This site poses a problem of mixed chemistry. On the target, a TIGR03792 family protein from Nostoc, hydrophobic side chains from helix and strands lie beside charged residues and loops with exposed backbone. A binder has to cover the greasy surface while finding partners for any polar groups it takes away from water. The starting design is a 77-residue helical minibinder. All structures and binding changes here are computed, not measured at the bench.

Target sequence: MLIERLRFKVAPNLRENFIQKDAQIWTIGLAEYPRFLAKEVWISLNDHTEVTLIIFGATLEQWKALPQADLQTIKDKFIQVLRESYPVVESAKYQVRKFPHL

Starting binder, the first parent: SVGVKMIRAYLRIINNLARGAEEATDPDERAFFLERAEGPIEELDRYIAKLSEEDFEKFRDRYRRAKSVFRRLKAQQ

Here is the predicted structure of the unmutated complex.
């Protein structure tokens, strides 16, 4: 399982609109791809400007196989709807090595 | 509508998670996929509850099938 973490800086009064448009544009768009598994939105308790997206995918190989032109189209729509570009402040990819024993 | 698009998206996500759980050979990975489906299922239930009867009929079979698959997979844990 691959995890991609994307950190954004968003003014606190704009976070709910950002999160709503993320769901309506990115989650809807990515749901078309069988290897997109889940996405979570994390809010920092210490930094009220942080919005962190946690994206779950099947494998790095399958994630890299996503059509980049389609991803760019989704990105452009997201920017257009928000009327502002929100660059990723920090990103990383992780391979899950050990799942929690529940 | 946005509601219909969200229902379609959550149905796809839930099906992807079910497939991930079925393909997993590690029981802890399987449990992780099933646990991650709880949020999407709650969102799906919320959007479905807002549908008119006419719109619900368009999703009824897919909705029931998706939930039945997850009940079966959870029972096999």
């Amino acid at each position: 399982m691959l995890i991609e973490r994307l950190r954004f800086k968003v003014a606190p009064n704009l976070r709910e609109n950002f999160i709503q448009k993320d769901a309506q544009i990115w989650t809807i768009g990515l749901a078309e791809y069988p290897r997109f598994l889940a996405k979570e939105v994390w809010i920092s308790l210490n930094d009220h400007t942080e919005v962190t997206l946690i994206i779950f995918g099947a494998t790095l190989e399958q994630w890299k196989a996503l059509p980049q032109a389609d991803l760019q189209t989704i990105k452009d729509k997201f920017i257009q709807v928000l009327r502002e570009s929100y660059p990723v402040v920090e990103s990383a990819k992780y391979q899950v090595r050990k799942f929690p024993h529940l | 509508s946005v509601g219909v698009k969200m229902i379609r998206a959550y149905l796809r996500i839930i099906n992807n998670l079910a497939r991930g759980a079925e393909e997993a050979t590690d029981p802890d990975e399987r449990a992780f996929f099933l646990e991650r489906a709880e949020g999407p299922i709650e969102e799906l239930d919320r959007y479905i509850a807002k549908l008119s009867e006419e719109d619900f009929e368009k999703f009824r079979d897919r909705y029931r099938r998706a939930k039945s698959v997850f009940r079966r997979l959870k029972a096999q844990q």

At the start, binder helix 1 runs along the target from A23 to L37. Binder helix 2 meets target M1, L37, E40, F56, F99 and H101.

## Round 1

In complex with the target, the binder carrying K5E, R12N, G20V and E38V is predicted to gain affinity. Binder N12 gives up arginine's salt bridge to target E32 and hydrogen-bonds to the backbone of target A31. Binder V20 reaches target L37, plausibly covering hydrophobic surface that glycine left open. Binder E5 settles against target I28, while position 38 stays off the interface. No substitution can take sole credit, and all four enter the new parent.

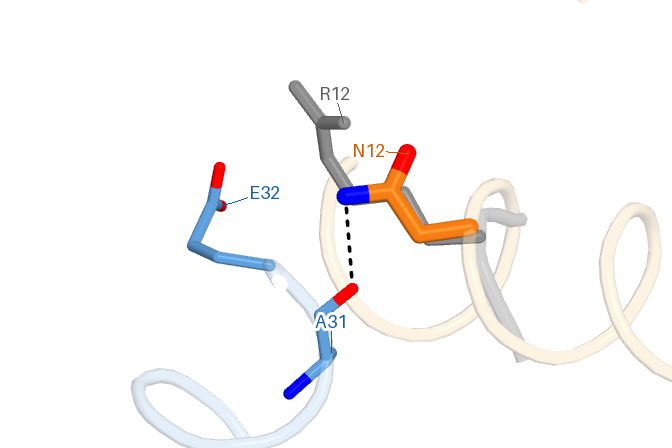
R12N beside target A31 and E32, with the old side chain gray, the new one orange and target residues blue. Throughout, dashed lines are the polar contacts of just the one model drawn; the text counts only contacts that most of the models share.

## Round 2

In silico, M6F should raise affinity for the target. The parent's methionine, in helix 1, touches only target I28, whereas phenylalanine spans target A23, Q24 and I28. A broad, rigid ring probably covers this helical surface better than a flexible chain. Binder V2 loses its contact with target Q24, but the net gain carries F6 forward.

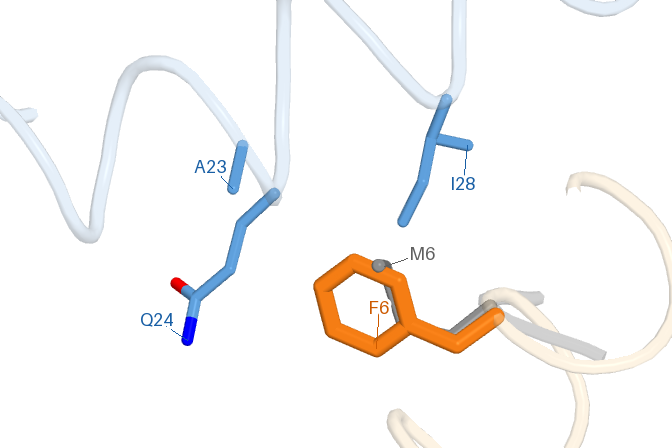
M6F with target A23, Q24 and I28.

## Round 3

With V2L, E5L, E23R and E29N, predicted binding weakens sharply. The two leucines contact target Q24 and I28, and binder N29 still meets target F99. E23R removes a salt bridge to target R35 and brings a like charge to that region. This is a plausible cost, though the other substitutions may contribute. The parent stays.

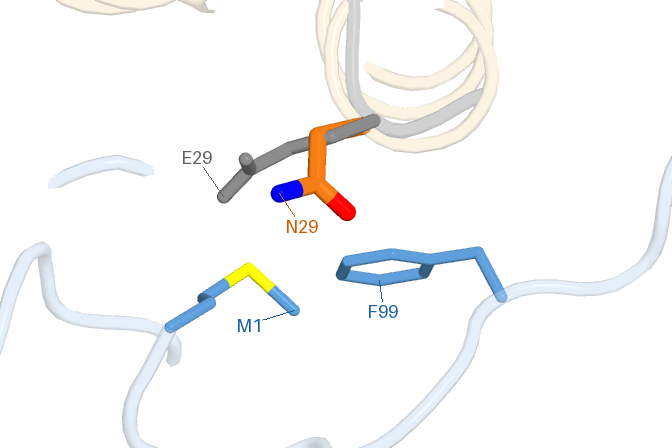
E29N with target M1 and F99.

## Round 4

With E5Q, F6K, I13K and L17W, the binder's modelled hold on the target loosens greatly. The complex has no reliable arrangement, so new contacts cannot be read. In the parent, F6, I13 and L17 form a hydrophobic stripe along helix 1, facing target residues that include I28, F36 and L37. Two lysines and a bulky tryptophan probably disrupt that fit, and the variant is dropped.

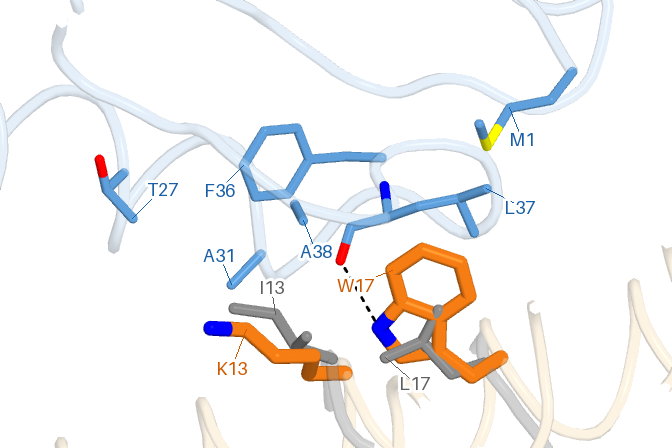
L17W and I13K with target M1, T27, A31, F36, L37 and A38.

## Round 5

When introduced into the parent, E5K, F6M, N12R and A24S are predicted to impair binding severely. Three of these restore starting residues. Binder M6 touches the same target residues as F6, and binder R12 regains its salt bridge to target E32. However, binder N16 loses its hydrogen bonds to the backbone of target Y33 and F36, and binder E23 parts from target R35. The recovered bridge seems a poor trade for these loop contacts. The parent is kept.

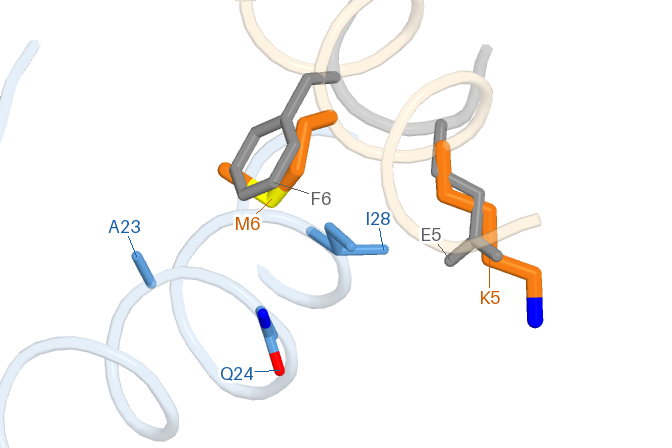
F6M and E5K with target A23, Q24 and I28.

## Round 6

S68G leaves predicted binding essentially unchanged. The position lies in binder helix 3, where neither serine nor glycine makes a lasting target contact, which probably explains the indifference. The parent keeps S68.

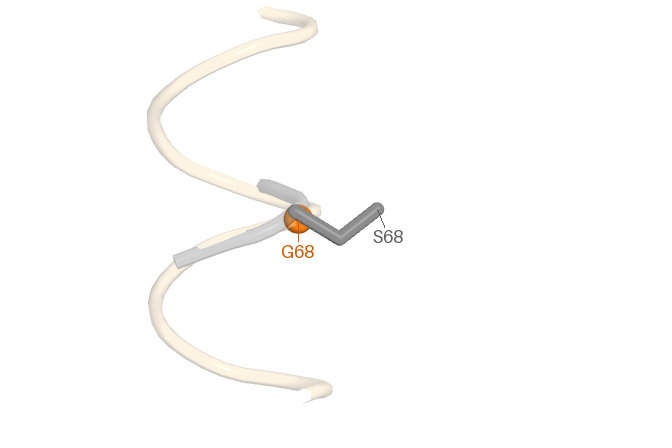
S68G, with no target residue near enough to draw.

## Round 7

For the modelled complex, I13E with R19M is an affinity-reducing change. Binder E13 keeps isoleucine's contact with target F36 but loses target A31, and a carboxylate in this nonpolar spot probably pays to shed its water. Binder M19 cannot replace arginine's hydrogen bond to the backbone of target P34. Either loss could matter, and neither substitution is kept.

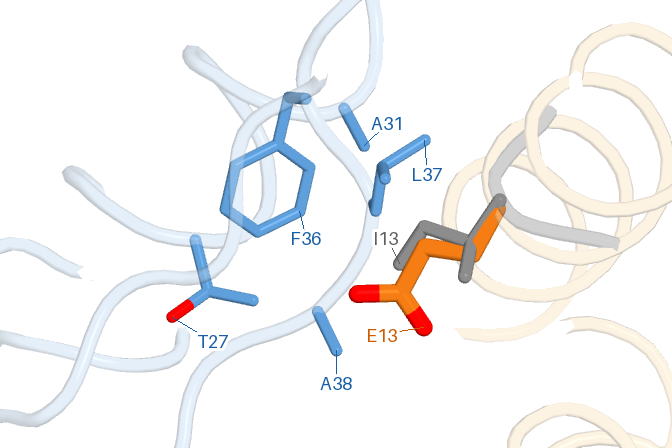
I13E with target T27, A31, F36, L37 and A38.

## Round 8

In silico, F32L should lower affinity substantially. The helix 2 phenylalanine lies against target M1, F99 and P100, while leucine retains only M1. This single substitution isolates the position's importance. The likely reason is that a flat ring suits the target's aromatic and proline rings, which the smaller leucine fails to reach. Binder F32 stays.

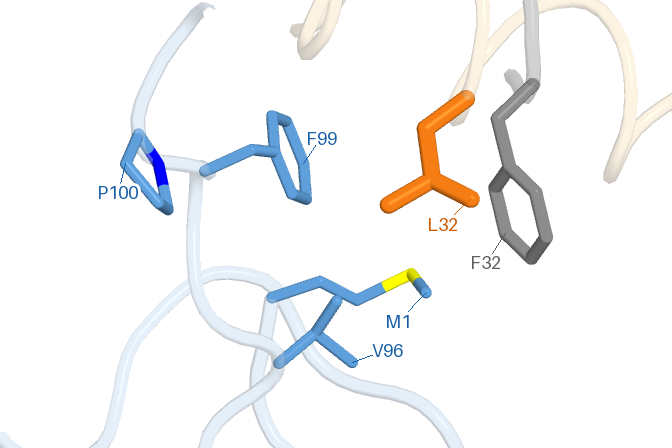
F32L with target M1, V96, F99 and P100.

## Round 9

With L11I, R30K, F33L and E42A, computed binding improves. Binder positions 11, 30 and 42 have no stable target contact before or after, and L33 only grazes target M1 and L37, which phenylalanine contacted fully. Binder V20 gains target A58, while binder N12 loses its backbone hydrogen bond to target A31. These contacts do not readily explain the gain. All four substitutions join the parent.

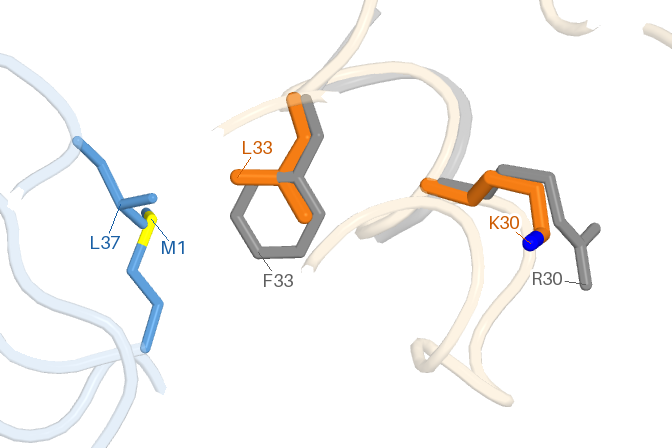
F33L and R30K with target M1 and L37.

## Round 10

With E5D, E29S, F32Y and L33A, the binder's predicted hold loosens markedly. Binder S29 loses glutamate's hydrogen bond to the backbone of target M1 and most of its contact with target F99. Binder Y32 keeps a ring against both, D5 still meets target I28, and A33 scarcely reaches the target. Links from binder D28 to target H101 and binder E23 to target R35 also break. Shorter side chains on helix 2 may let the interface shift, so that a few new contacts fail to compensate. The parent stands.

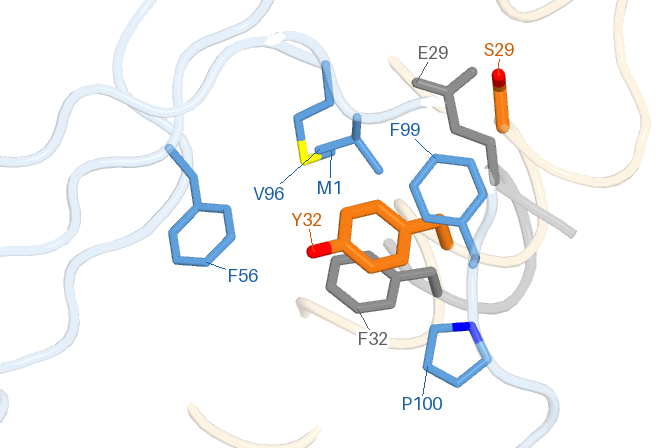
F32Y and E29S with target M1, F56, V96, F99 and P100.

## Round 11

Introduced together, F6D and L17Y are expected to impair binding. Binder D6 only brushes target I28 and abandons target A23 and Q24, while binder Y17 preserves the contact with target L37. Replacing a broad ring with a short, charged group is the likelier cause. Both substitutions are discarded.

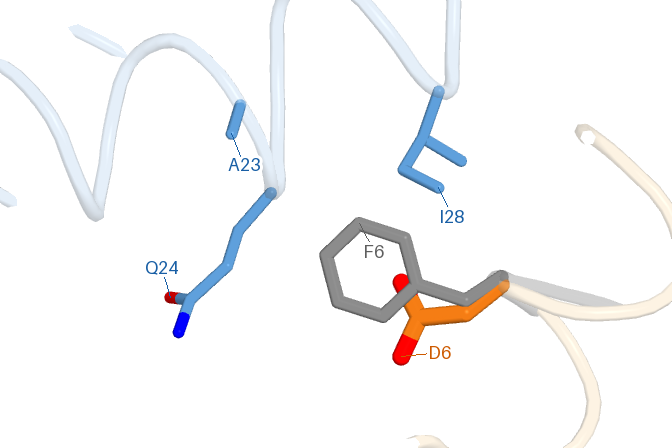
F6D with target A23, Q24 and I28.

## Round 12

V2I with A18S strengthens predicted binding. Near the start of helix 1, isoleucine rests against target Q24, which the parent's valine hardly reaches. Binder position 18 makes no persistent contact as alanine or serine. The extra carbon at position 2 offers the simplest explanation, although it is not tested alone. Both pass into the parent.

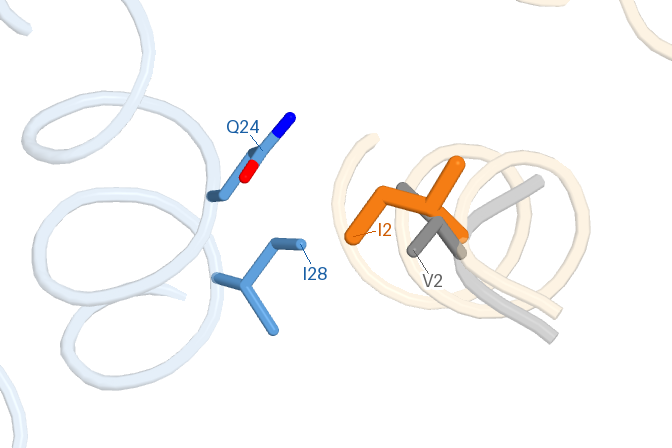
V2I with target Q24 and I28.

## Round 13

In the computed complex, the I2V, L17M, D28S and E29D variant has much lower affinity. Binder S28 loses aspartate's contacts with target P100 and H101, including the hydrogen bond to the histidine. Binder D29 loses target M1 and F99. Both now meet target K98, where D29 forms a salt bridge that apparently cannot compensate. Binder V2 also retreats from target Q24, while M17 keeps target L37. The parent is retained.

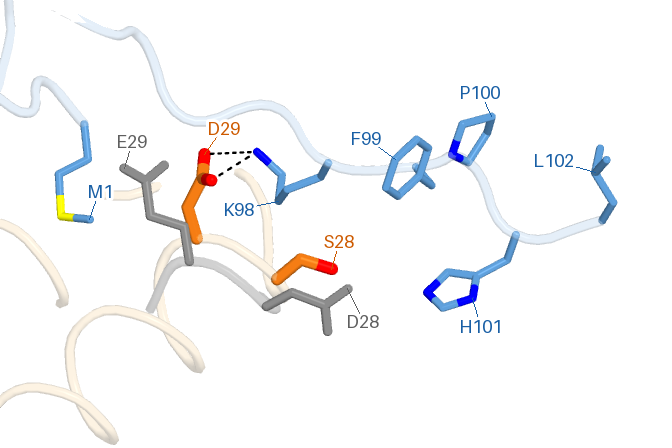
D28S and E29D with target M1 and K98 through L102.

## Round 14

In silico, I13F and E29N should lower affinity considerably. Binder F13 adds target T27 and L37 to its neighbours, but binder N29 loses target M1 and F99. Binder V20 also leaves target A58, and the salt bridge to target R35 disappears. The larger ring may wedge helix 1 out of place, or the loss of glutamate may dominate. Neither substitution goes forward.

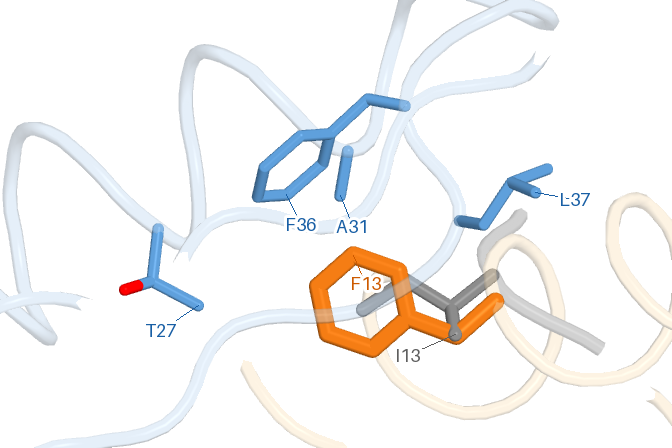
I13F with target T27, A31, F36 and L37.

## Round 15

With N16L, modelled binding weakens drastically. The parent's asparagine, in helix 1, hydrogen-bonds to the backbone of target Y33 and F36 and lies against target P34. The leucine variant cannot be placed on the target with confidence. Leucine is similar in size but has no polar side-chain group, which suggests that these hydrogen bonds anchor the binder. The parent keeps N16.

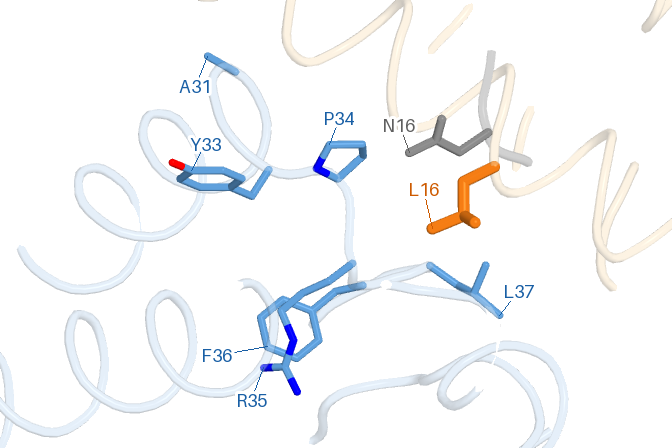
N16L with target A31 and Y33 through L37.

## Round 16

With R8K, R19M, E23A and D28T, the binder's computed hold becomes far looser. Binder A23 cannot form the salt bridge to target R35, and binder T28 exchanges target P100 and H101 for F99. Binder E29 also loses its hydrogen bond to target M1. Both replaced arginines were marginal contacts, so the missing carboxylates are the stronger suspects. The parent stays.

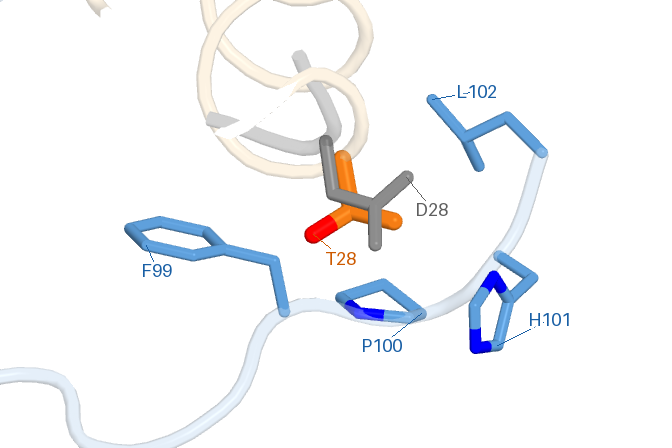
D28T with target F99, P100, H101 and L102.

## Round 17

When introduced into this binder, R46Y and F59Y impair predicted binding. These positions, in helices 2 and 3, engage the target neither before nor after. The only new contact is between binder A31 and target L102, which leaves the decline unexplained. The pair is set aside.

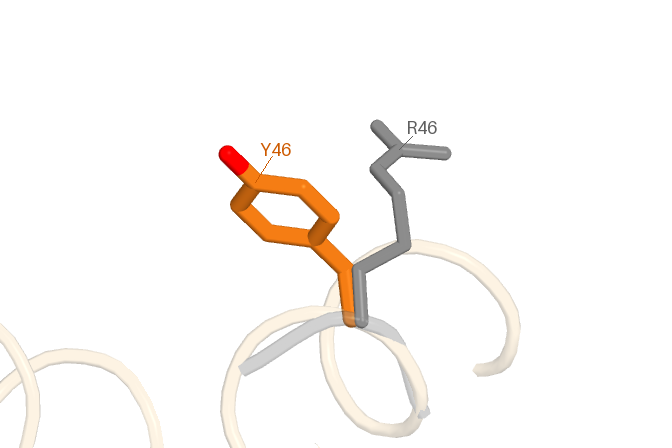
R46Y, with no target residue close enough to show.

## Round 18

I2S, N12K, V20I and R36M together weaken modelled binding. Binder S2 lets go of target Q24. Binder M36 keeps target F56 and gains M1, but loses target A38 and the salt bridge to target E40. Binder K12 forms a salt bridge with target E32, and binder I20 extends to target R35. The losses appear to outweigh these gains, and the parent is unchanged.

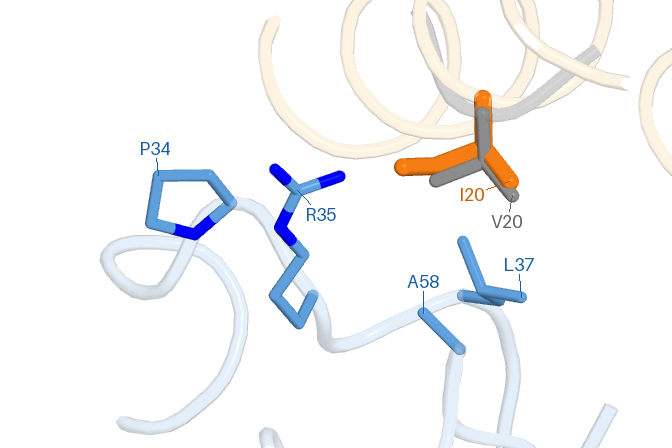
V20I with target P34, R35, L37 and A58.

## Round 19

For the binder in complex with the target, A9L, N16A, E29D and F32L are predicted to be strongly affinity-reducing. No dependable binding geometry emerges. The variant removes the binder's N16 amide and F32 ring, each already costly to lose alone. Crowding by binder L9 near target I28 and the shorter reach of binder D29 may add to the damage. None is kept.

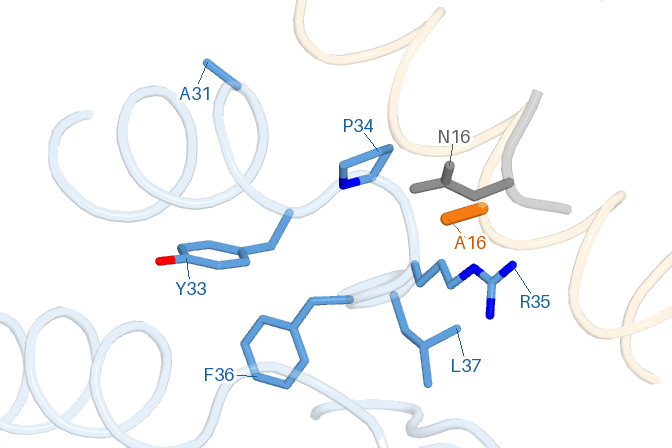
N16A with target A31 and Y33 through L37.

## The resulting design

The best design is the parent made in round 12. It carries V2I, K5E, M6F, L11I, R12N, A18S, G20V, R30K, F33L, E38V and E42A. Its interface is modelled with confidence, and its predicted binding is far better than the starting design's.

Final binder sequence: SIGVEFIRAYINIINNLSRVAEEATDPDEKAFLLERAVGPIAELDRYIAKLSEEDFEKFRDRYRRAKSVFRRLKAQQ

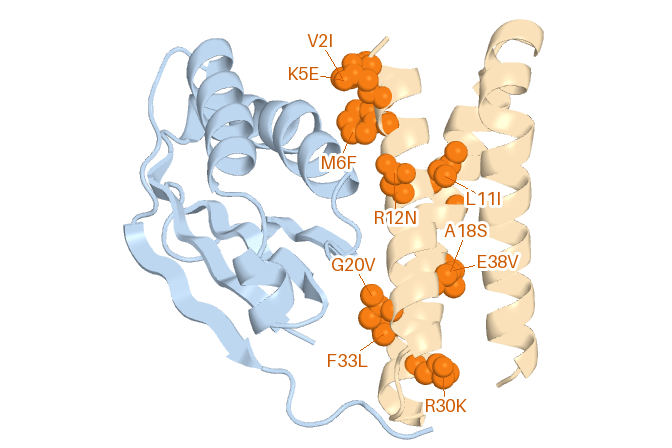
The final complex, with the target pale blue, the binder pale orange and side chains that differ from the start as orange spheres.

## What the target wants

On binder helix 1, the predictions favor a fitted hydrophobic stripe. An aromatic F6 covers target A23, Q24 and I28. Aliphatic residues complete the stripe: binder I2 at target Q24, A9 at target I28, I13 at target A31 and F36, and L17 and V20 at target L37. Within it, binder N16 supplies an amide for the target's loop backbone, and beyond it binder E23 pairs with target R35.

On helix 2, they favor the ring of binder F32 against target M1 and F99, with binder D28 bonding to target H101, E29 to the backbone of target M1, and R36 to target E40. Single substitutions support binder F6, N16 and F32, while the other preferences are inferred from contacts and combined changes.

The predictions argue against leucine at binder position 16 or 32 and, less directly, against charge at 6 or 13, extra bulk at 13, and removing or shortening the acidic side chains at 23, 28 and 29. A new salt bridge does not appear to repay the loss of hydrogen bonds to the target's backbone.